# Substitutions in a minibinder against a pyridoxamine 5'-phosphate oxidase domain protein

The target is a pyridoxamine 5'-phosphate oxidase N-terminal domain-containing protein from Pseudomonadota.

Target sequence: MGTNQNRDDDIKLPEIADECRRFLASFQSTLLGTVDTDGRPDVSYAPVVNMDQAFYLLVSELSAHTGNMRRQGSAALLFIEDERDAAQIYARRRLSFSCHAQACDRDGETWKRLIPLFRDQFGPVVDTLVNLQDFFLFHLIPEHGRWVTGFGKAFRFKGIRFEDAEHLGPDQVKPRS

Starting binder sequence: MERIKELVRKFADNIMFHVNIYKFLNMPEGKRKAFFEYLKKQYGEETAEGMFEVFKYLAKNGHKKLIKELRE

This is the structural model for those sequences.
């Protein structure tokens, strides 16, 4: 009951890294930020597989986000807890990434390795999708990321290297270089 | 072509649109009328009509042509 020490002031990076990994593992899809032909932001979502320090999407050329990623070579990902689960709406737990994006060759080595994982995770509908000529596997390579805890603390990291997370507090904000 | 592109953008984020493309392209032509009635029941007449416009376009022209047009 009364064990409320000042542990909120003690940031333990290995515990942050574990928290990020568990949070990420709880998702089957990502919110997806892309840039359209007019240079405007577009927000969508896609089912996602996380593997090999990267993300993979199986998406249709008929969807706007696919053409956007192909033209720009980039995308943003957002994993955010449901509003109903948030203790405070301004402190919703969330994990975001800035990624490079590139299409994988159909029936190439990456495709053959990843499509069974999509099938296992998302079920037999994937069998239908891969038989459509407009579906492609996209490889999203994280450049940097940001984690916000349920208590409003923010961290950043390069790629998807959660162990290297850096707390973003007033005392730790340096001039950009 | 502009109408086809608009319909594609309207429907493409629905997984069942893609599943229904697959079904349409792989069914005998004689079954298309019954399939249209099924889609009307599921989605309403306006939506079913729009979907069928895209399905028929793809059956006639292929995916490659539509993808090329969507890329601009």

All structures and binding outcomes described here are computed, and none has been measured.

## E72R

The E72R mutant is predicted to bind about as well as the starting design, which remains the parent sequence. Neither glutamate nor arginine at the binder's last position keeps a contact with the target, which probably explains why reversing the charge matters so little.

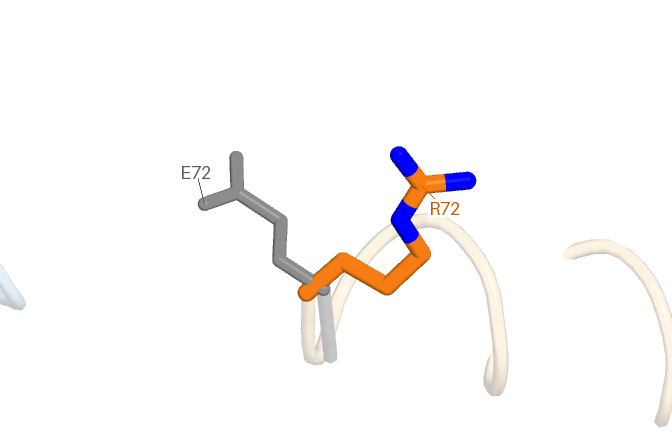
E72R is shown with the old side chain gray and the new one orange; target residues, blue in other close-ups, are too distant to be drawn. In every panel, a dashed line is a polar contact in that particular model; a bond that most other predictions lack is treated as absent in the text.

## V8F and L66K

Together, V8F and L66K are predicted to impair binding severely and are dropped. In the parent sequence, Val8 in helix 1 and Leu66 in helix 5 both rest against target Leu62. The mutant cannot be placed reliably on the target, but a bulky ring could crowd this hydrophobic cluster, and a lysine would be costly to bury there.

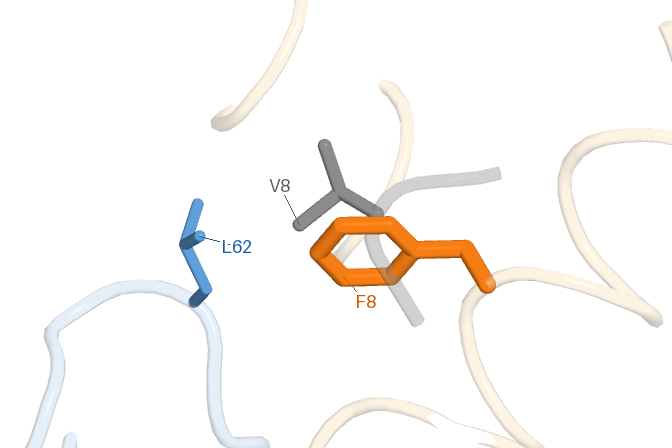
V8F is shown beside target Leu62.

## A12G, H63F and I67K

The mutant carrying A12G, H63F and I67K is a poorer predicted binder, so the parent sequence stays. Binder Gly12 keeps the backbone hydrogen bond to target Ser63 but loses alanine's packing against target Leu62 and Ser63. Binder Phe63 still meets target Gln133 and Asp134, without histidine's hydrogen bond to the aspartate.

Binder Lys67 gains a hydrogen bond to the backbone of target Gln133, and binder Arg71 adds contacts with target Glu61 and Arg71. These gains apparently do not offset the losses.

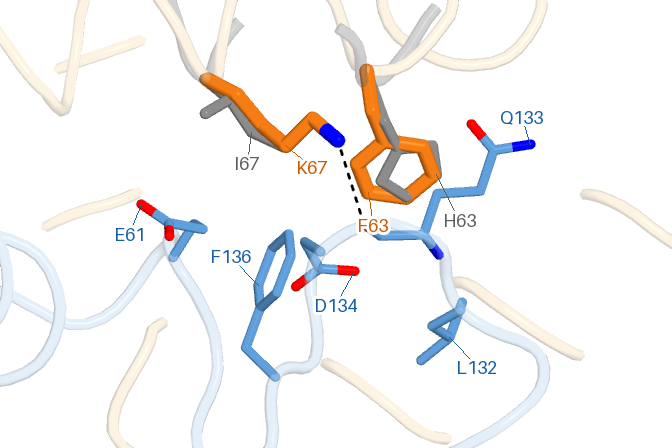
I67K and H63F are shown with target Glu61, Leu132, Gln133, Asp134 and Phe136.

## K56Y

K56Y is predicted to be harmless, but it offers no advantage and is not adopted here. This helix 4 position makes no lasting target contact as lysine or tyrosine, consistent with the unchanged outcome.

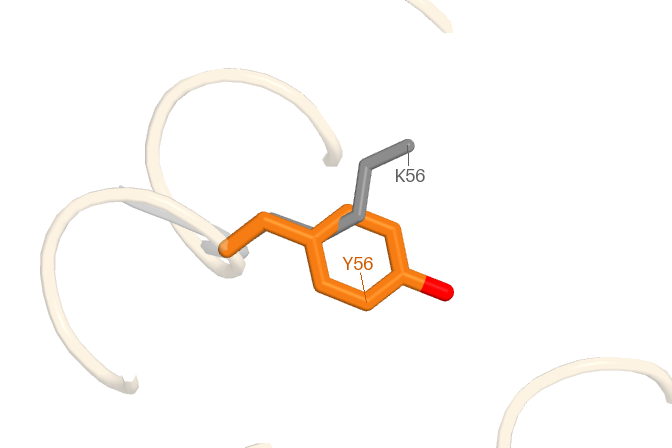
K56Y is shown with no target residue near enough to draw.

## A12S, I67V and R71M

Combining A12S, I67V and R71M is predicted to be harmful, and none is kept. Binder Ser12 lacks the backbone hydrogen bond to target Ser63, and the shorter Val67 no longer reaches target Asp134. Binder Met71 lies against target Glu61, Gly67 and Arg70 and makes a backbone hydrogen bond with target Arg71. It removes a positive charge near target Arg70 but sacrifices the salt bridge to Glu61. The lost polar interactions may outweigh the new contacts.

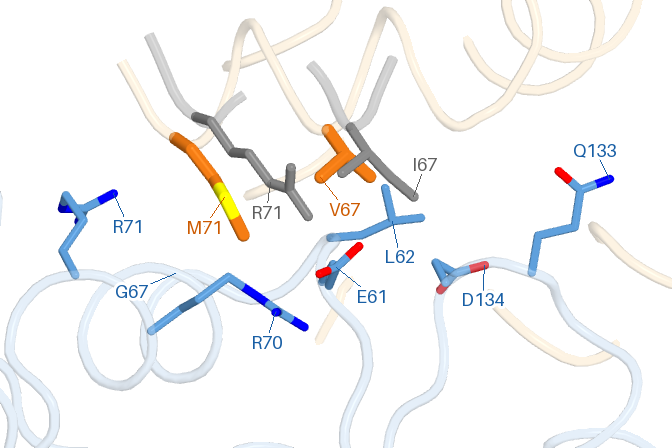
R71M and I67V are shown with target residues including Glu61, Gly67, Arg70, Arg71 and Asp134.

## I21R, K60E and K68R

I21R, K60E and K68R together are predicted to improve binding, and this mutant becomes the parent sequence. In binder helix 2, Ile21 only grazes target Leu62 and Leu132, whereas Arg21 lies along Leu132 and forms a salt bridge with target Asp134. Arginine suits such a site, offering a hydrocarbon stem to the leucine and a charged tip to the aspartate.

Meanwhile, binder His63 loses its hydrogen bond to target Asp134, binder Ile67 loses its packing there, and binder His18 leaves target Leu62. Binder positions 60 and 68 hold no target contact before or after. Arg21 is thus the likeliest source of the gain, although it is not tested alone.

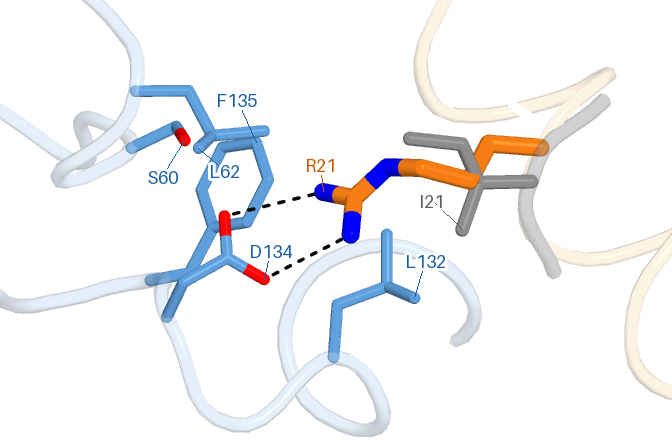
I21R is shown with target Ser60, Leu62, Leu132, Asp134 and Phe135.

## D13Q, H18K and H63S

With D13Q, H18K and H63S, the mutant is a far poorer predicted binder and is discarded. In the parent sequence, Asp13 hydrogen-bonds to target Ser63, His18 sits against target Phe135, and His63 meets target Gln133 and Asp134. Removing both rings may cost important packing, but the modelled complex is too uncertain to show which contacts survive.

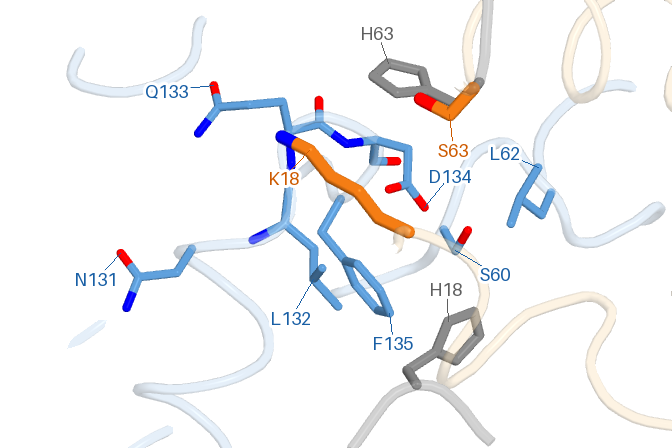
H18K and H63S are laid onto the earlier design's pose, near target residues including Leu62, Gln133, Asp134 and Phe135.

## V8I, R21G and H63S

V8I, R21G and H63S are predicted to be very harmful as a set, leaving the parent sequence unchanged. Binder Ile8 still touches target Leu62. However, Gly21 gives up the contact with target Leu132 and the salt bridge to Asp134, while Ser63 on the binder loses hold of target Gln133 and Asp134. Binder Ile15 also leaves target Val125. Stripping partners from the target's 132–134 loop plausibly explains much of the decline.

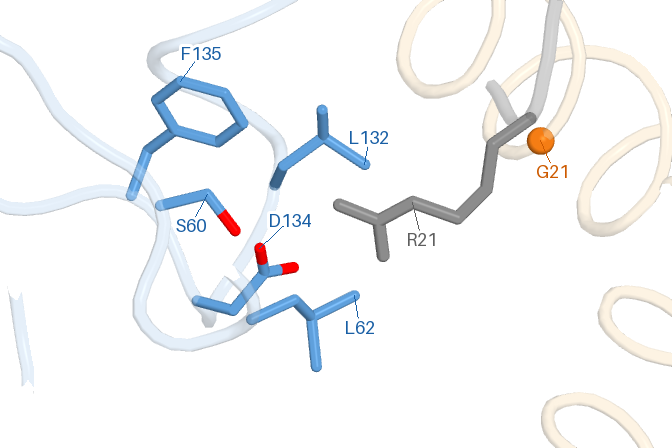
R21G is shown with target Ser60, Leu62, Leu132, Asp134 and Phe135.

## A59D

The single substitution A59D is predicted to be helpful and joins the parent sequence. This binder loop position has no persistent target contact with either side chain, so the contacts do not explain the gain.

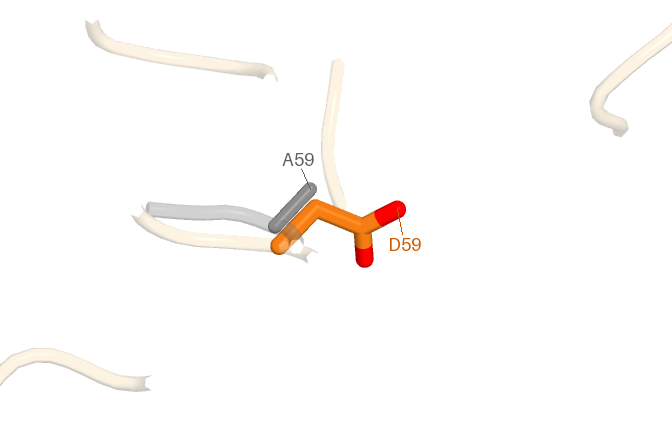
A59D is shown with no target residue in drawing range.

## I67A

Predicted binding is essentially unchanged by I67A, which is not carried forward. Like isoleucine, binder Ala67 touches target Glu61. Elsewhere, binder His18 picks up target Leu132, and binder Arg71 gains contacts with target Arg70 and Arg71. A large side chain at binder position 67 seems dispensable in this background.

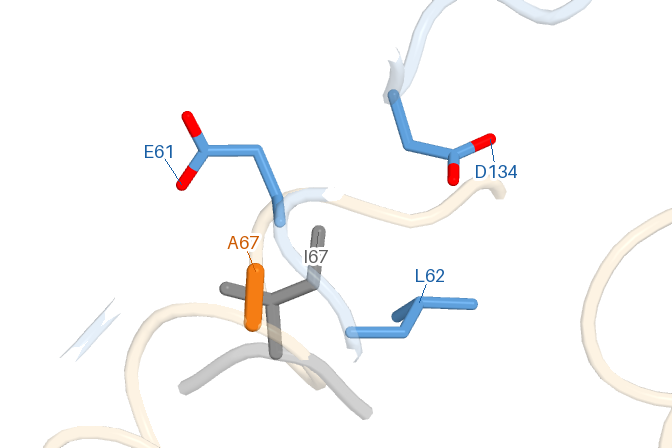
I67A is shown with target Glu61, Leu62 and Asp134.

## A12L and R21E

Pairing A12L with R21E is predicted to impair binding greatly, so both are dropped. No dependable bound arrangement emerges. Binder Glu21 would put a negative charge beside target Asp134, where arginine forms a salt bridge. Leucine at binder position 12 might also be too large for alanine's place by target Leu62 and Ser63. Either effect could contribute.

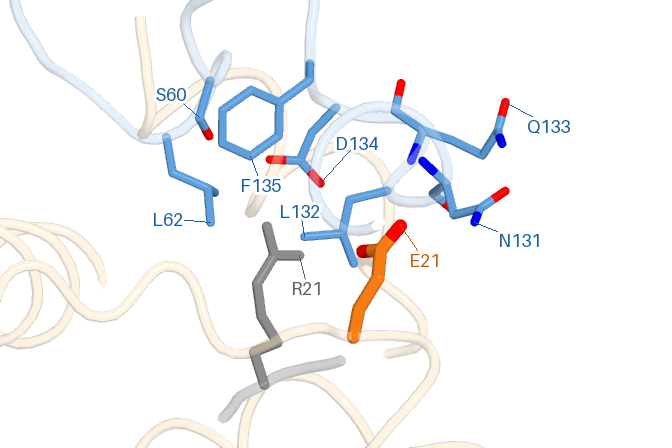
R21E is laid onto the earlier design's pose, with target residues including Leu132, Asp134 and Phe135.

## K56Y and H63L

The K56Y and H63L mutant is a better predicted binder and becomes the parent sequence. Binder Tyr56 again has no stable target contact. Binder Leu63 keeps histidine's contact with target Asp134 but not with Gln133. Further along helix 5, Ile67 regains target Asp134, Leu70 forms a backbone hydrogen bond with target Arg71, and binder Arg71 settles against target Arg70.

Leucine may let this helix seat more closely. The neutral result for K56Y alone points toward H63L, although that test uses an earlier parent sequence.

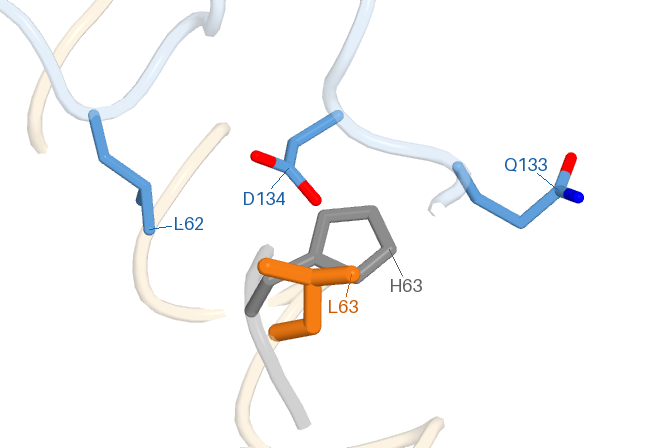
H63L is shown with target Leu62, Gln133 and Asp134.

## R9L, D13N and L63S

R9L, D13N and L63S are jointly predicted to impair binding and are not retained. Binder Leu9 gains only a glancing contact with target Ala64. Binder Asn13 preserves the hydrogen bond to target Ser63, against which binder Ala12 now also rests. The binder's own Ser63 scarcely reaches target Asp134, and the contacts just gained by its Ile67, Leu70 and Arg71 disappear. This fits the idea that leucine helps seat helix 5.

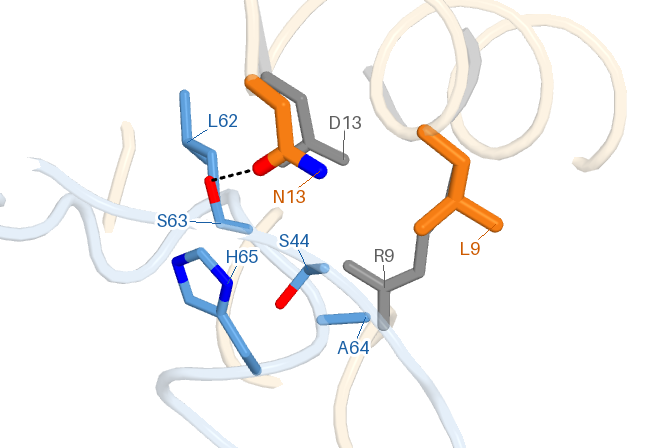
D13N and R9L are shown with target Ser44, Leu62, Ser63, Ala64 and His65.

## R21N, Y22R and R71F

A much poorer predicted binder results from R21N, Y22R and R71F, and the parent sequence stands. The substitutions remove the arginines that pair with target Asp134 and Glu61, along with the tyrosine that covers target Thr128, Asn131 and Leu132. The mutant's placement is unreliable, and the individual costs cannot be separated.

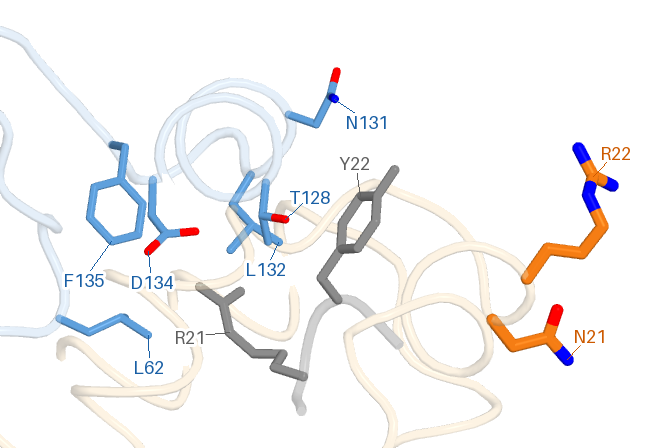
R21N and Y22R are laid onto the earlier design's pose, near target residues including Thr128, Asn131, Leu132 and Asp134.

## D13S, V19S and R21W

The combination of D13S, V19S and R21W is predicted to be strongly harmful and is set aside. Without a trustworthy model of this complex, the explanation rests on the old contacts. Binder Trp21 cannot form arginine's salt bridge with target Asp134. The serines may also disturb binder Asp13's hydrogen bond to target Ser63 and binder Val19's faint contact with target Val125 and Thr128.

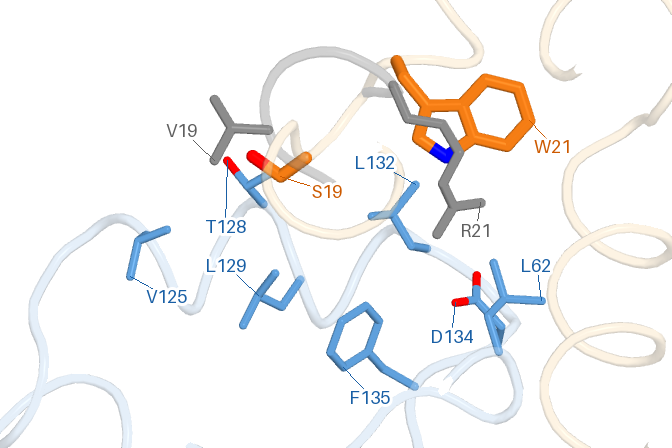
R21W and V19S are laid onto the earlier design's pose, with target residues including Val125, Thr128, Leu132 and Asp134.

## R21I, K64S and I67T

R21I, K64S and I67T are predicted to impair binding sharply, and none is kept. Back at binder position 21, isoleucine only brushes target Leu62 and Leu132, and the salt bridge is gone. Binder Thr67 keeps target Glu61 but loses Asp134, while binder Ser64 adds a marginal contact with target Gln133.

Binder His18 returns to target Leu62, but binder Asp13 and Leu70 lose their hydrogen bonds, and Ile15 leaves target Val125. The pattern again suggests that binder Arg21 is an anchor.

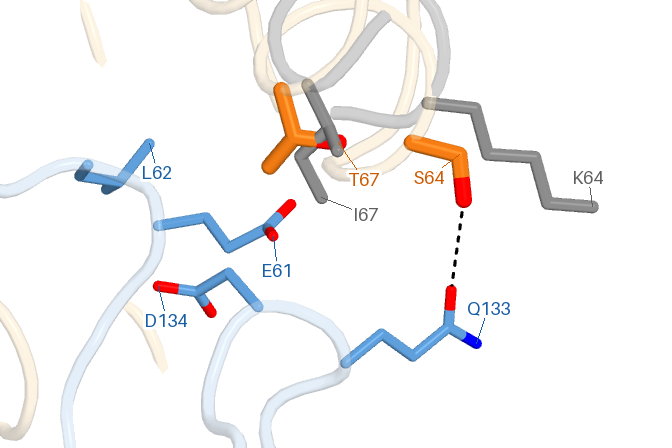
I67T and K64S are shown with target Glu61, Leu62, Gln133 and Asp134.

## Y22M and L66V

Y22M with L66V gives a poorer predicted binder, which is not adopted. Binder Met22 touches target Thr128, Asn131 and Leu132 as tyrosine does, but the shorter Val66 no longer reaches target Leu62. Binder Ile67, Leu70 and Arg71 lose contacts too. Looser seating of helix 5 is a plausible cause, although losing the aromatic ring may also matter.

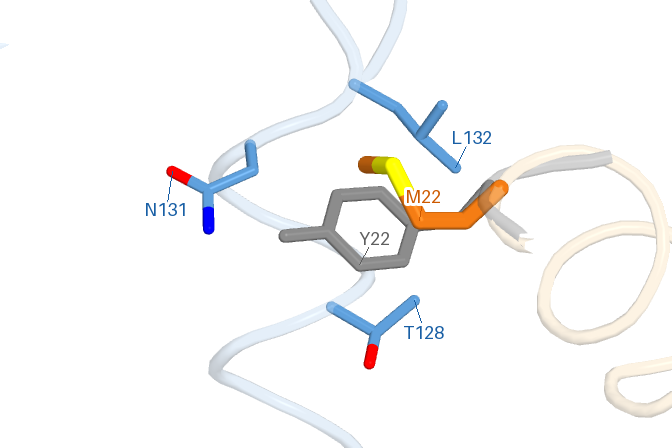
Y22M is shown with target Thr128, Asn131 and Leu132.

## I21R, K56Y, A59D, K60E, H63L and K68R combined

The best design carries I21R, K56Y, A59D, K60E, H63L and K68R. It is a far better predicted binder than the starting design, and its interface is modelled with confidence.

Final binder sequence: MERIKELVRKFADNIMFHVNRYKFLNMPEGKRKAFFEYLKKQYGEETAEGMFEVFYYLDENGLKKLIRELRE

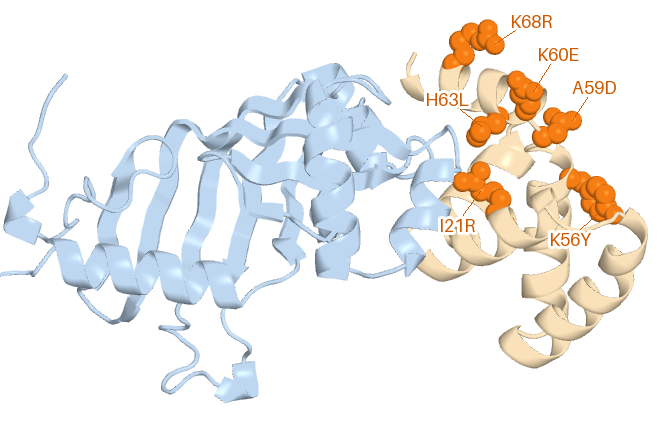
The final complex is shown with the target pale blue, the binder pale orange and the side chains that differ from the start as orange spheres.

The predictions favor a binder that surrounds target Leu62 with nonpolar side chains, here Val8, Ala12, Leu66 and Leu70. Binder helix 2 extends the interface, with Ile15 against target Val125 and Leu129, His18 against target Phe135, and Tyr22 across target Thr128, Asn131 and Leu132.

They also favor a long, positive side chain at binder position 21, where arginine spans target Leu132 and Asp134. Every mutant that replaces this arginine is a far poorer predicted binder, though each carries other substitutions. Binder Arg71 pairs with target Glu61, and binder Asp13 provides a hydrogen-bond partner for target Ser63. Leucine appears preferable at binder position 63, whereas position 67 tolerates alanine. Aspartate is favored at binder position 59 despite making no lasting contact.

The combined mutants suggest avoiding negative charge facing target Asp134, added bulk or charge around target Leu62, and shortened side chains at binder positions 63 and 66.